User: How can a minibinder grip a site where nonpolar strands lie beside acidic side chains? The target is a Pseudomonas LytTR family DNA-binding domain-containing protein.

Target: MQILVIKAEEHYVRITTSRGEELVLYRFSNALADVAEEDGSRVHRSYWVRRCAVVSRRTHGKNMELLMSNGVVVPVSRCYHELVNKMVRVQG

Starting binder: MSLEELQRKQEEAMAEFEKYAKRPSKENLRKMGRIVERLYRLGASRSALLRVKIIKLLRKFSPEQRKEIEEFIPTKAAKRFYRELLKEV

Expert: It has to cover the nonpolar surface while leaving the charges either paired or in water. All structures and binding effects here are computed, not measured. Each variant is compared with its parent sequence, the best design so far.

User: Is binding to the target preserved in the Q7M variant?

Expert: No, it's predicted to be reduced. Binder Gln7, in helix 1, rests against target Leu25 and hydrogen-bonds to its backbone. Methionine keeps only the packing, which probably explains the drop.

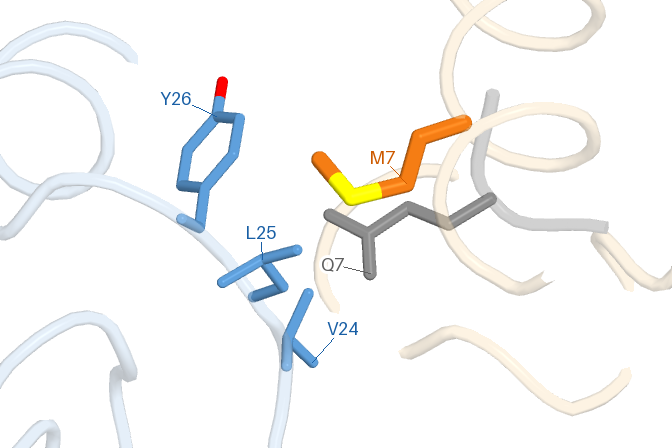
Q7M with target Val24, Leu25 and Tyr26, showing the old side chain in gray, the new in orange and target residues in blue. These views use one predicted model apiece and draw its polar contacts as dashes; the text follows the consensus of the predictions, so the two can differ.

User: Would S45P+V52A+E88Q bind less well than the parent sequence?

Expert: Yes, far less well in the prediction, with no reliable binding arrangement. In the parent, Val52 in helix 3 contacts target Ile3, loop residue Ser45 grazes target Met1, and Glu88 in helix 5 has no steady partner. No single mutation can be blamed.

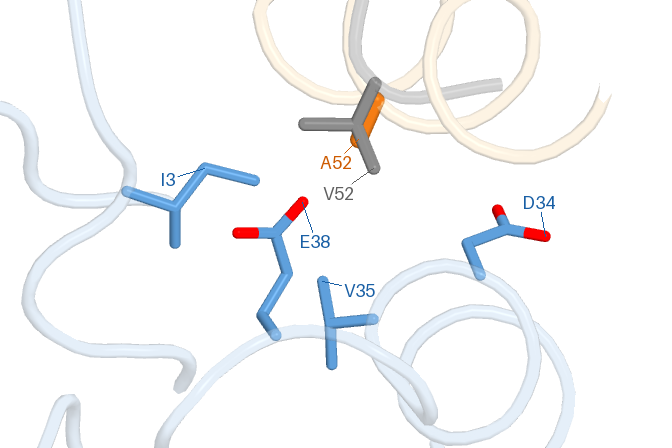
V52A with target Ile3, Asp34, Val35 and Glu38.

User: What's S47K+R51Q+K53R likely to do to binding?

Expert: Likely enhance it, so this becomes the parent sequence. Binder loop residue Lys47 forms a salt bridge with target Glu22, which serine only brushed. In helix 3, position 51 still grazes target Met1 and position 53 still meets target Asp34, while Val52 gains packing against target Val35 and Glu38. The charge pair may help, but isn't tested alone.

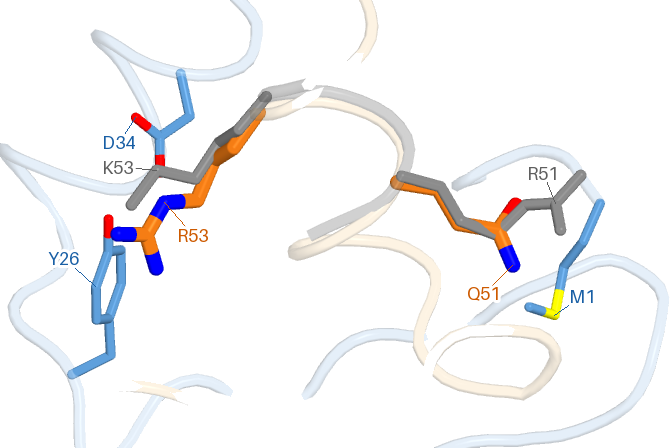
K53R and R51Q with target Met1, Tyr26 and Asp34.

User: Is binding preserved with Q7M+A48L+V52I?

Expert: No, predicted binding falls sharply, and the binder can't be placed confidently. The parent's Gln7 now only skims the target, but Ala48 in helix 3 nestles against target Met1 and Ile3, and Val52 against target Ile3, Val35 and Glu38. Larger side chains may crowd these spots.

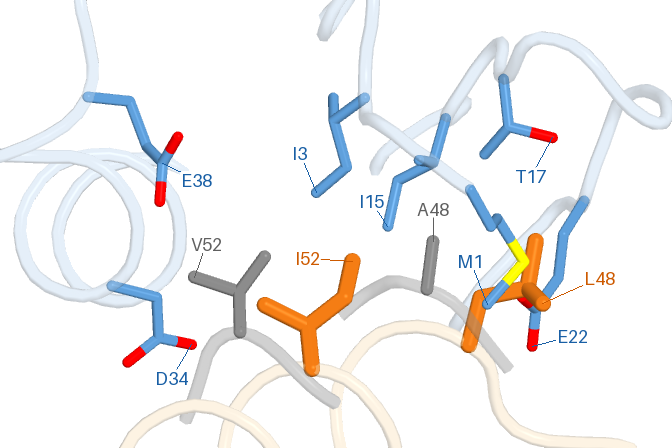
A48L and V52I with target Met1, Ile3, Glu22 and Glu38.

User: Would M32L+V52A+L57H bind less well?

Expert: No, it's predicted to bind better, and becomes the parent sequence. Binder positions 32 (helix 2) and 57 (helix 3) have no steady target contact before or after, and Ala52 touches only lightly where valine packed.

Binder Gln51 gains a hydrogen bond to target Met1's backbone, and binder Leu49 gains packing on target Val24. However, binder Lys47 loses its salt bridge, binder Lys56 releases target Ala33 and Glu37, and binder Glu18 nears the like-charged target Asp34. Helix 3 may settle differently, though the contacts don't clearly explain the gain. V52A, earlier part of a losing variant, is evidently tolerated here.

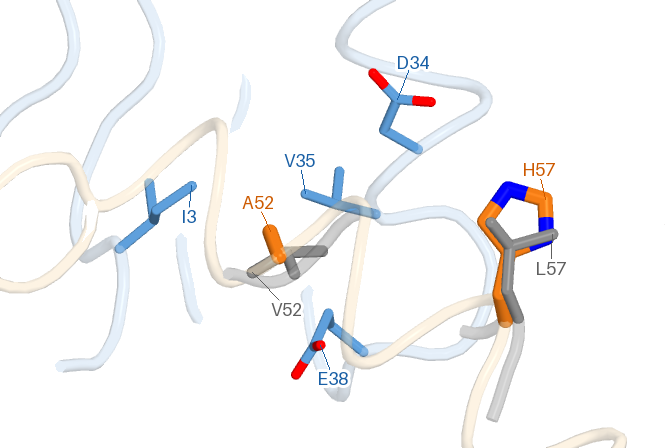
V52A and L57H with target Ile3, Asp34, Val35 and Glu38.

User: What's R59H likely to do?

Expert: Likely diminish binding greatly. Binder Arg59, in helix 3, forms a salt bridge with target Glu38, whereas the shorter, mostly neutral histidine just grazes target Glu37. Binder Glu88 also loses its hydrogen bond to target Met1's backbone. Reach and positive charge appear important at position 59.

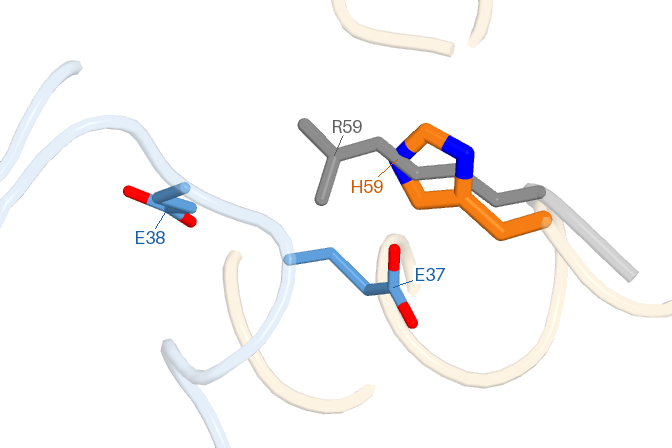
R59H with target Glu37 and Glu38.

User: Does L49F+R53Y+E88F preserve binding?

Expert: No, modelled binding is greatly reduced, with no convincing complex. In the parent, Leu49 sits against target Ile15, Val24 and Tyr26, Arg53 lies along target Tyr26 and Asp34, and Glu88 bonds to target Met1. Aromatic rings may fit poorly, and phenylalanine can't keep that hydrogen bond.

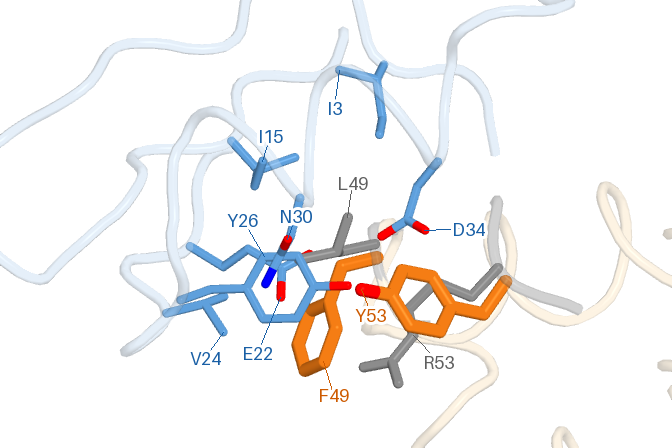
L49F and R53Y laid onto the parent's pose, with target Ile15, Val24, Tyr26 and Asp34.

User: Would R53W bind less well than the parent sequence?

Expert: Yes, far less well, as modelled. Tryptophan retains contact with target Asp34 but not Tyr26. Binder Leu49 shifts from target Val24 toward Ala31, and binder Gln51 loses its hydrogen bond. The bulky ring seems to displace the helix, outweighing a new salt bridge from binder Arg59 to target Glu37.

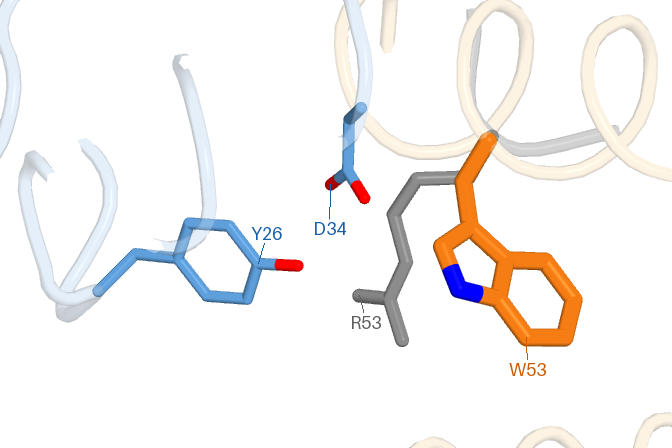
R53W with target Tyr26 and Asp34.

User: What's A48E likely to do to binding?

Expert: Likely diminish it severely, leaving no dependable pose. Binder Ala48 contacts target Met1, and its backbone hydrogen-bonds to target Glu22. Glutamate probably brings too much bulk, along with negative charge beside an acid.

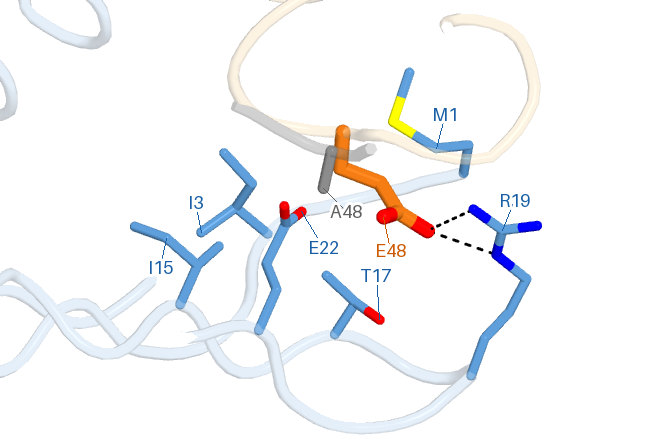
A48E with target Met1, Ile3 and Glu22.

User: Is binding preserved in the K47R+L49K+R53I variant?

Expert: No, it's predicted to drop steeply, and the placement becomes uncertain. The parent's Lys47 only brushes target Met1 and Glu22, but its Leu49 covers the nonpolar strand patch. Burying lysine there is a plausible cost, as is losing binder Arg53's packing.

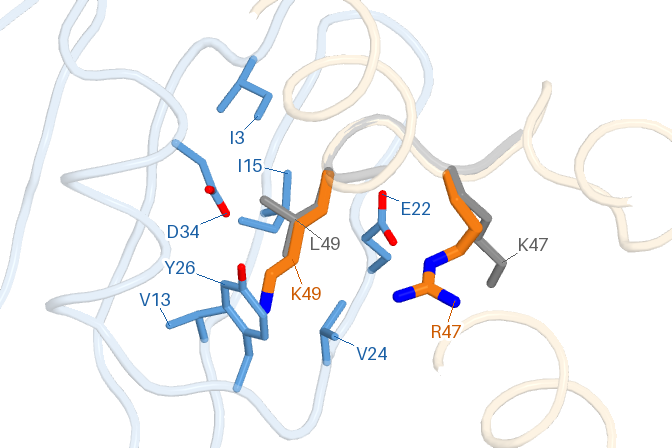
L49K and K47R laid onto the parent's pose, with target Ile15, Glu22, Val24 and Tyr26.

User: Would L49I+A52I+E88T bind less well?

Expert: Yes, it's expected to bind far less well. Binder Ile49 keeps target Ile15 and Tyr26 but misses Val24, while binder Ile52 presses against target Asp34 and Glu38. Binder positions 51 and 88 lose their hydrogen bonds to target Met1. Extra packing at position 52 apparently can't compensate.

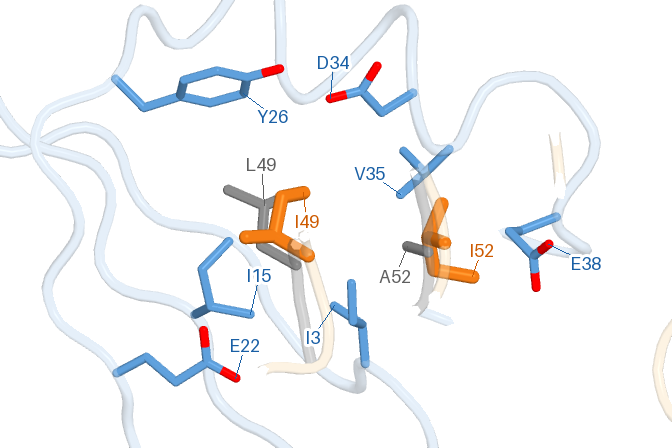
L49I and A52I with target Ile15, Tyr26, Asp34 and Glu38.

User: What's R53K+K56M+R59Y likely to do?

Expert: Likely weaken binding greatly, with no trustworthy docking. Along the parent's helix 3, Arg53 packs against target Tyr26 and Asp34, while Lys56 and Arg59 pair with target Asp34 and Glu38, respectively. Removing those salt bridges probably contributes.

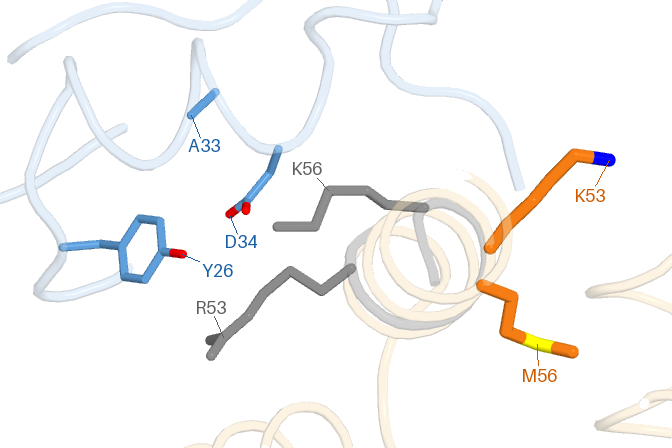
R53K and K56M laid onto the parent's pose, with target Tyr26, Ala33 and Asp34.

User: Does binding hold up with Q51N+A52K+R59L?

Expert: No, computed binding is much reduced, and no clear arrangement emerges. The variant shortens the side chain bonding to target Met1, puts a long lysine near target Ile3 and Val35, and removes the charge facing target Glu38. Any of these could matter.

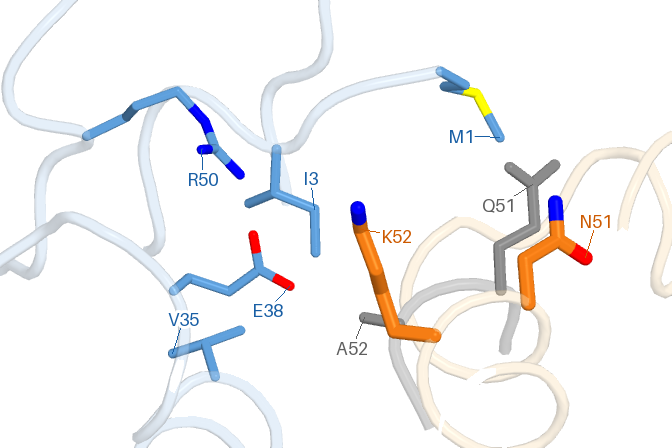
A52K and Q51N with target Met1, Ile3, Val35 and Glu38.

User: Would R46K+R59M+E88N bind less well than the parent sequence?

Expert: Yes, far less well by prediction. Binder loop position 46 still skims target Met1 and Glu22. Binder Met59 rests on target Glu37 instead of pairing with Glu38, and binder Asn88 has no steady contact. Binder Leu49 and Gln51 also lose their hold on target Val24 and Met1's backbone, suggesting a wider loosening.

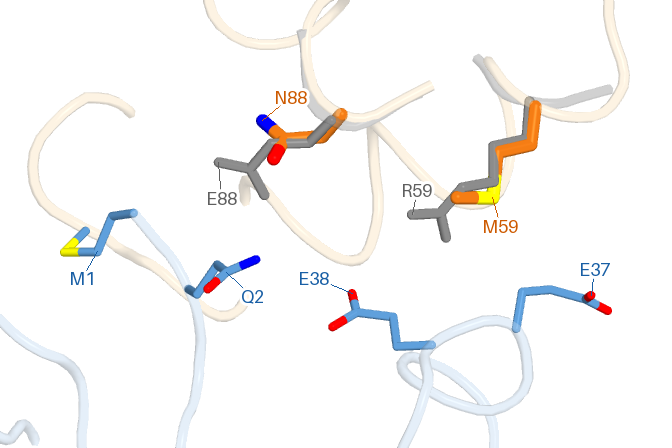
R59M and E88N with target Met1, Gln2, Glu37 and Glu38.

User: What's Q51H+R59Y+E88D likely to do to binding?

Expert: Likely diminish it substantially. Binder Asp88 keeps the hydrogen bond to target Met1 and adds contact with target Gln2, but binder His51 merely packs against that methionine. Binder Tyr59 finds no steady partner, and binder Lys56 loses its bridge to target Asp34. Lost charge pairing again looks costly.

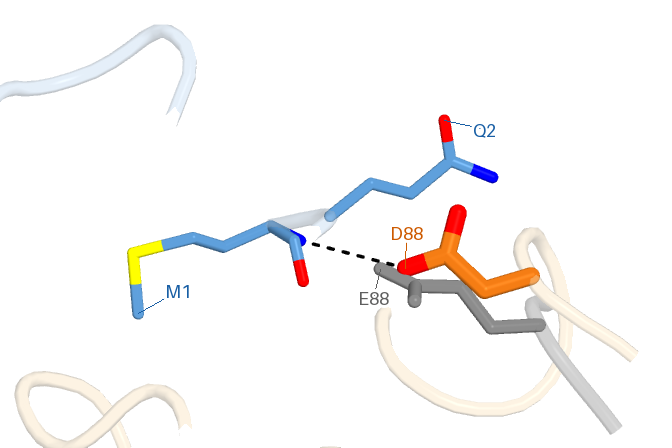
E88D with target Met1 and Gln2.

User: Is binding preserved in the K47S variant?

Expert: Preserved and improved, according to the prediction, so it's carried forward. Binder Ser47 hydrogen-bonds to target Glu22, which lysine was hardly reaching, and binder Leu49's backbone joins in. Binder Gln7 gains packing on target Val24 and a hydrogen bond to target Leu23's backbone. The starting serine only brushed that glutamate, so its value probably depends on the intervening mutations.

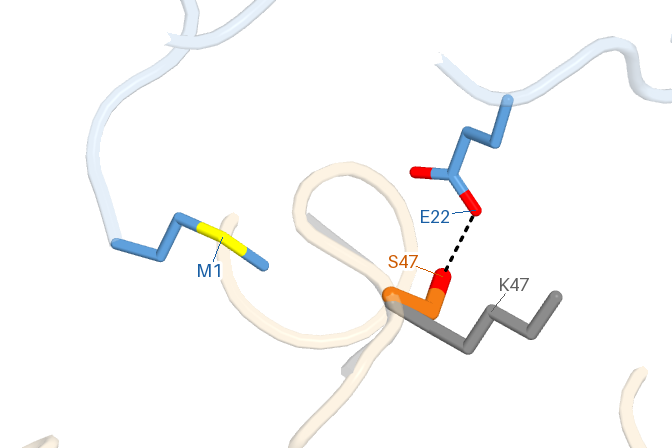
K47S with target Met1 and Glu22.

User: Which design is best overall?

Expert: The one carrying M32L+R51Q+V52A+K53R+L57H, with serine restored at position 47. It has a confidently modelled interface and is predicted to bind far better than the start.

Final binder: MSLEELQRKQEEAMAEFEKYAKRPSKENLRKLGRIVERLYRLGASRSALLQARIIKHLRKFSPEQRKEIEEFIPTKAAKRFYRELLKEV

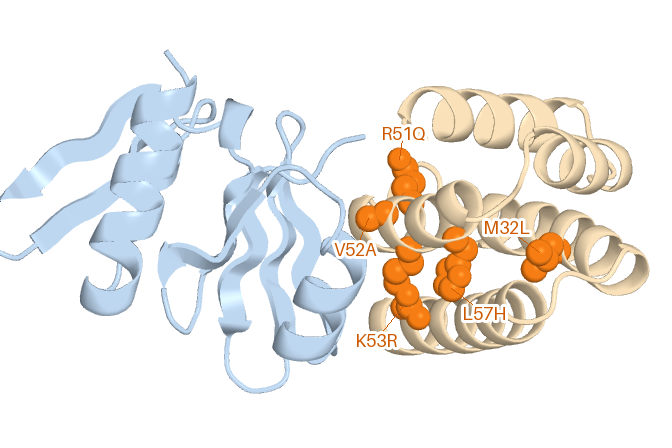
The final complex, with the target pale blue, the binder pale orange and side chains differing from the start as orange spheres.

User: What does this target want from a binder?

Expert: The predictions favor a helix with a compact nonpolar patch followed by long, positive side chains. Binder Ala48 fits against target Met1, and binder Leu49 covers target Ile15, Val24 and Tyr26. Binder Arg53 packs against target Asp34 and Tyr26 and hydrogen-bonds to the tyrosine, while binder Lys56 and Arg59 pair with target Asp34 and Glu38.

Around this core, they favor hydrogen bonds: from binder Ser47 and the neighboring backbone to target Glu22, and from binder Gln7, Gln51 and Glu88 to the target's backbone.

Single mutations argue against methionine at binder position 7, glutamate at 48, tryptophan at 53 and histidine at 59. Combined mutations suggest, less certainly, keeping positions 48 and 52 small, retaining leucine at 49, and preserving the positive charges at 56 and 59.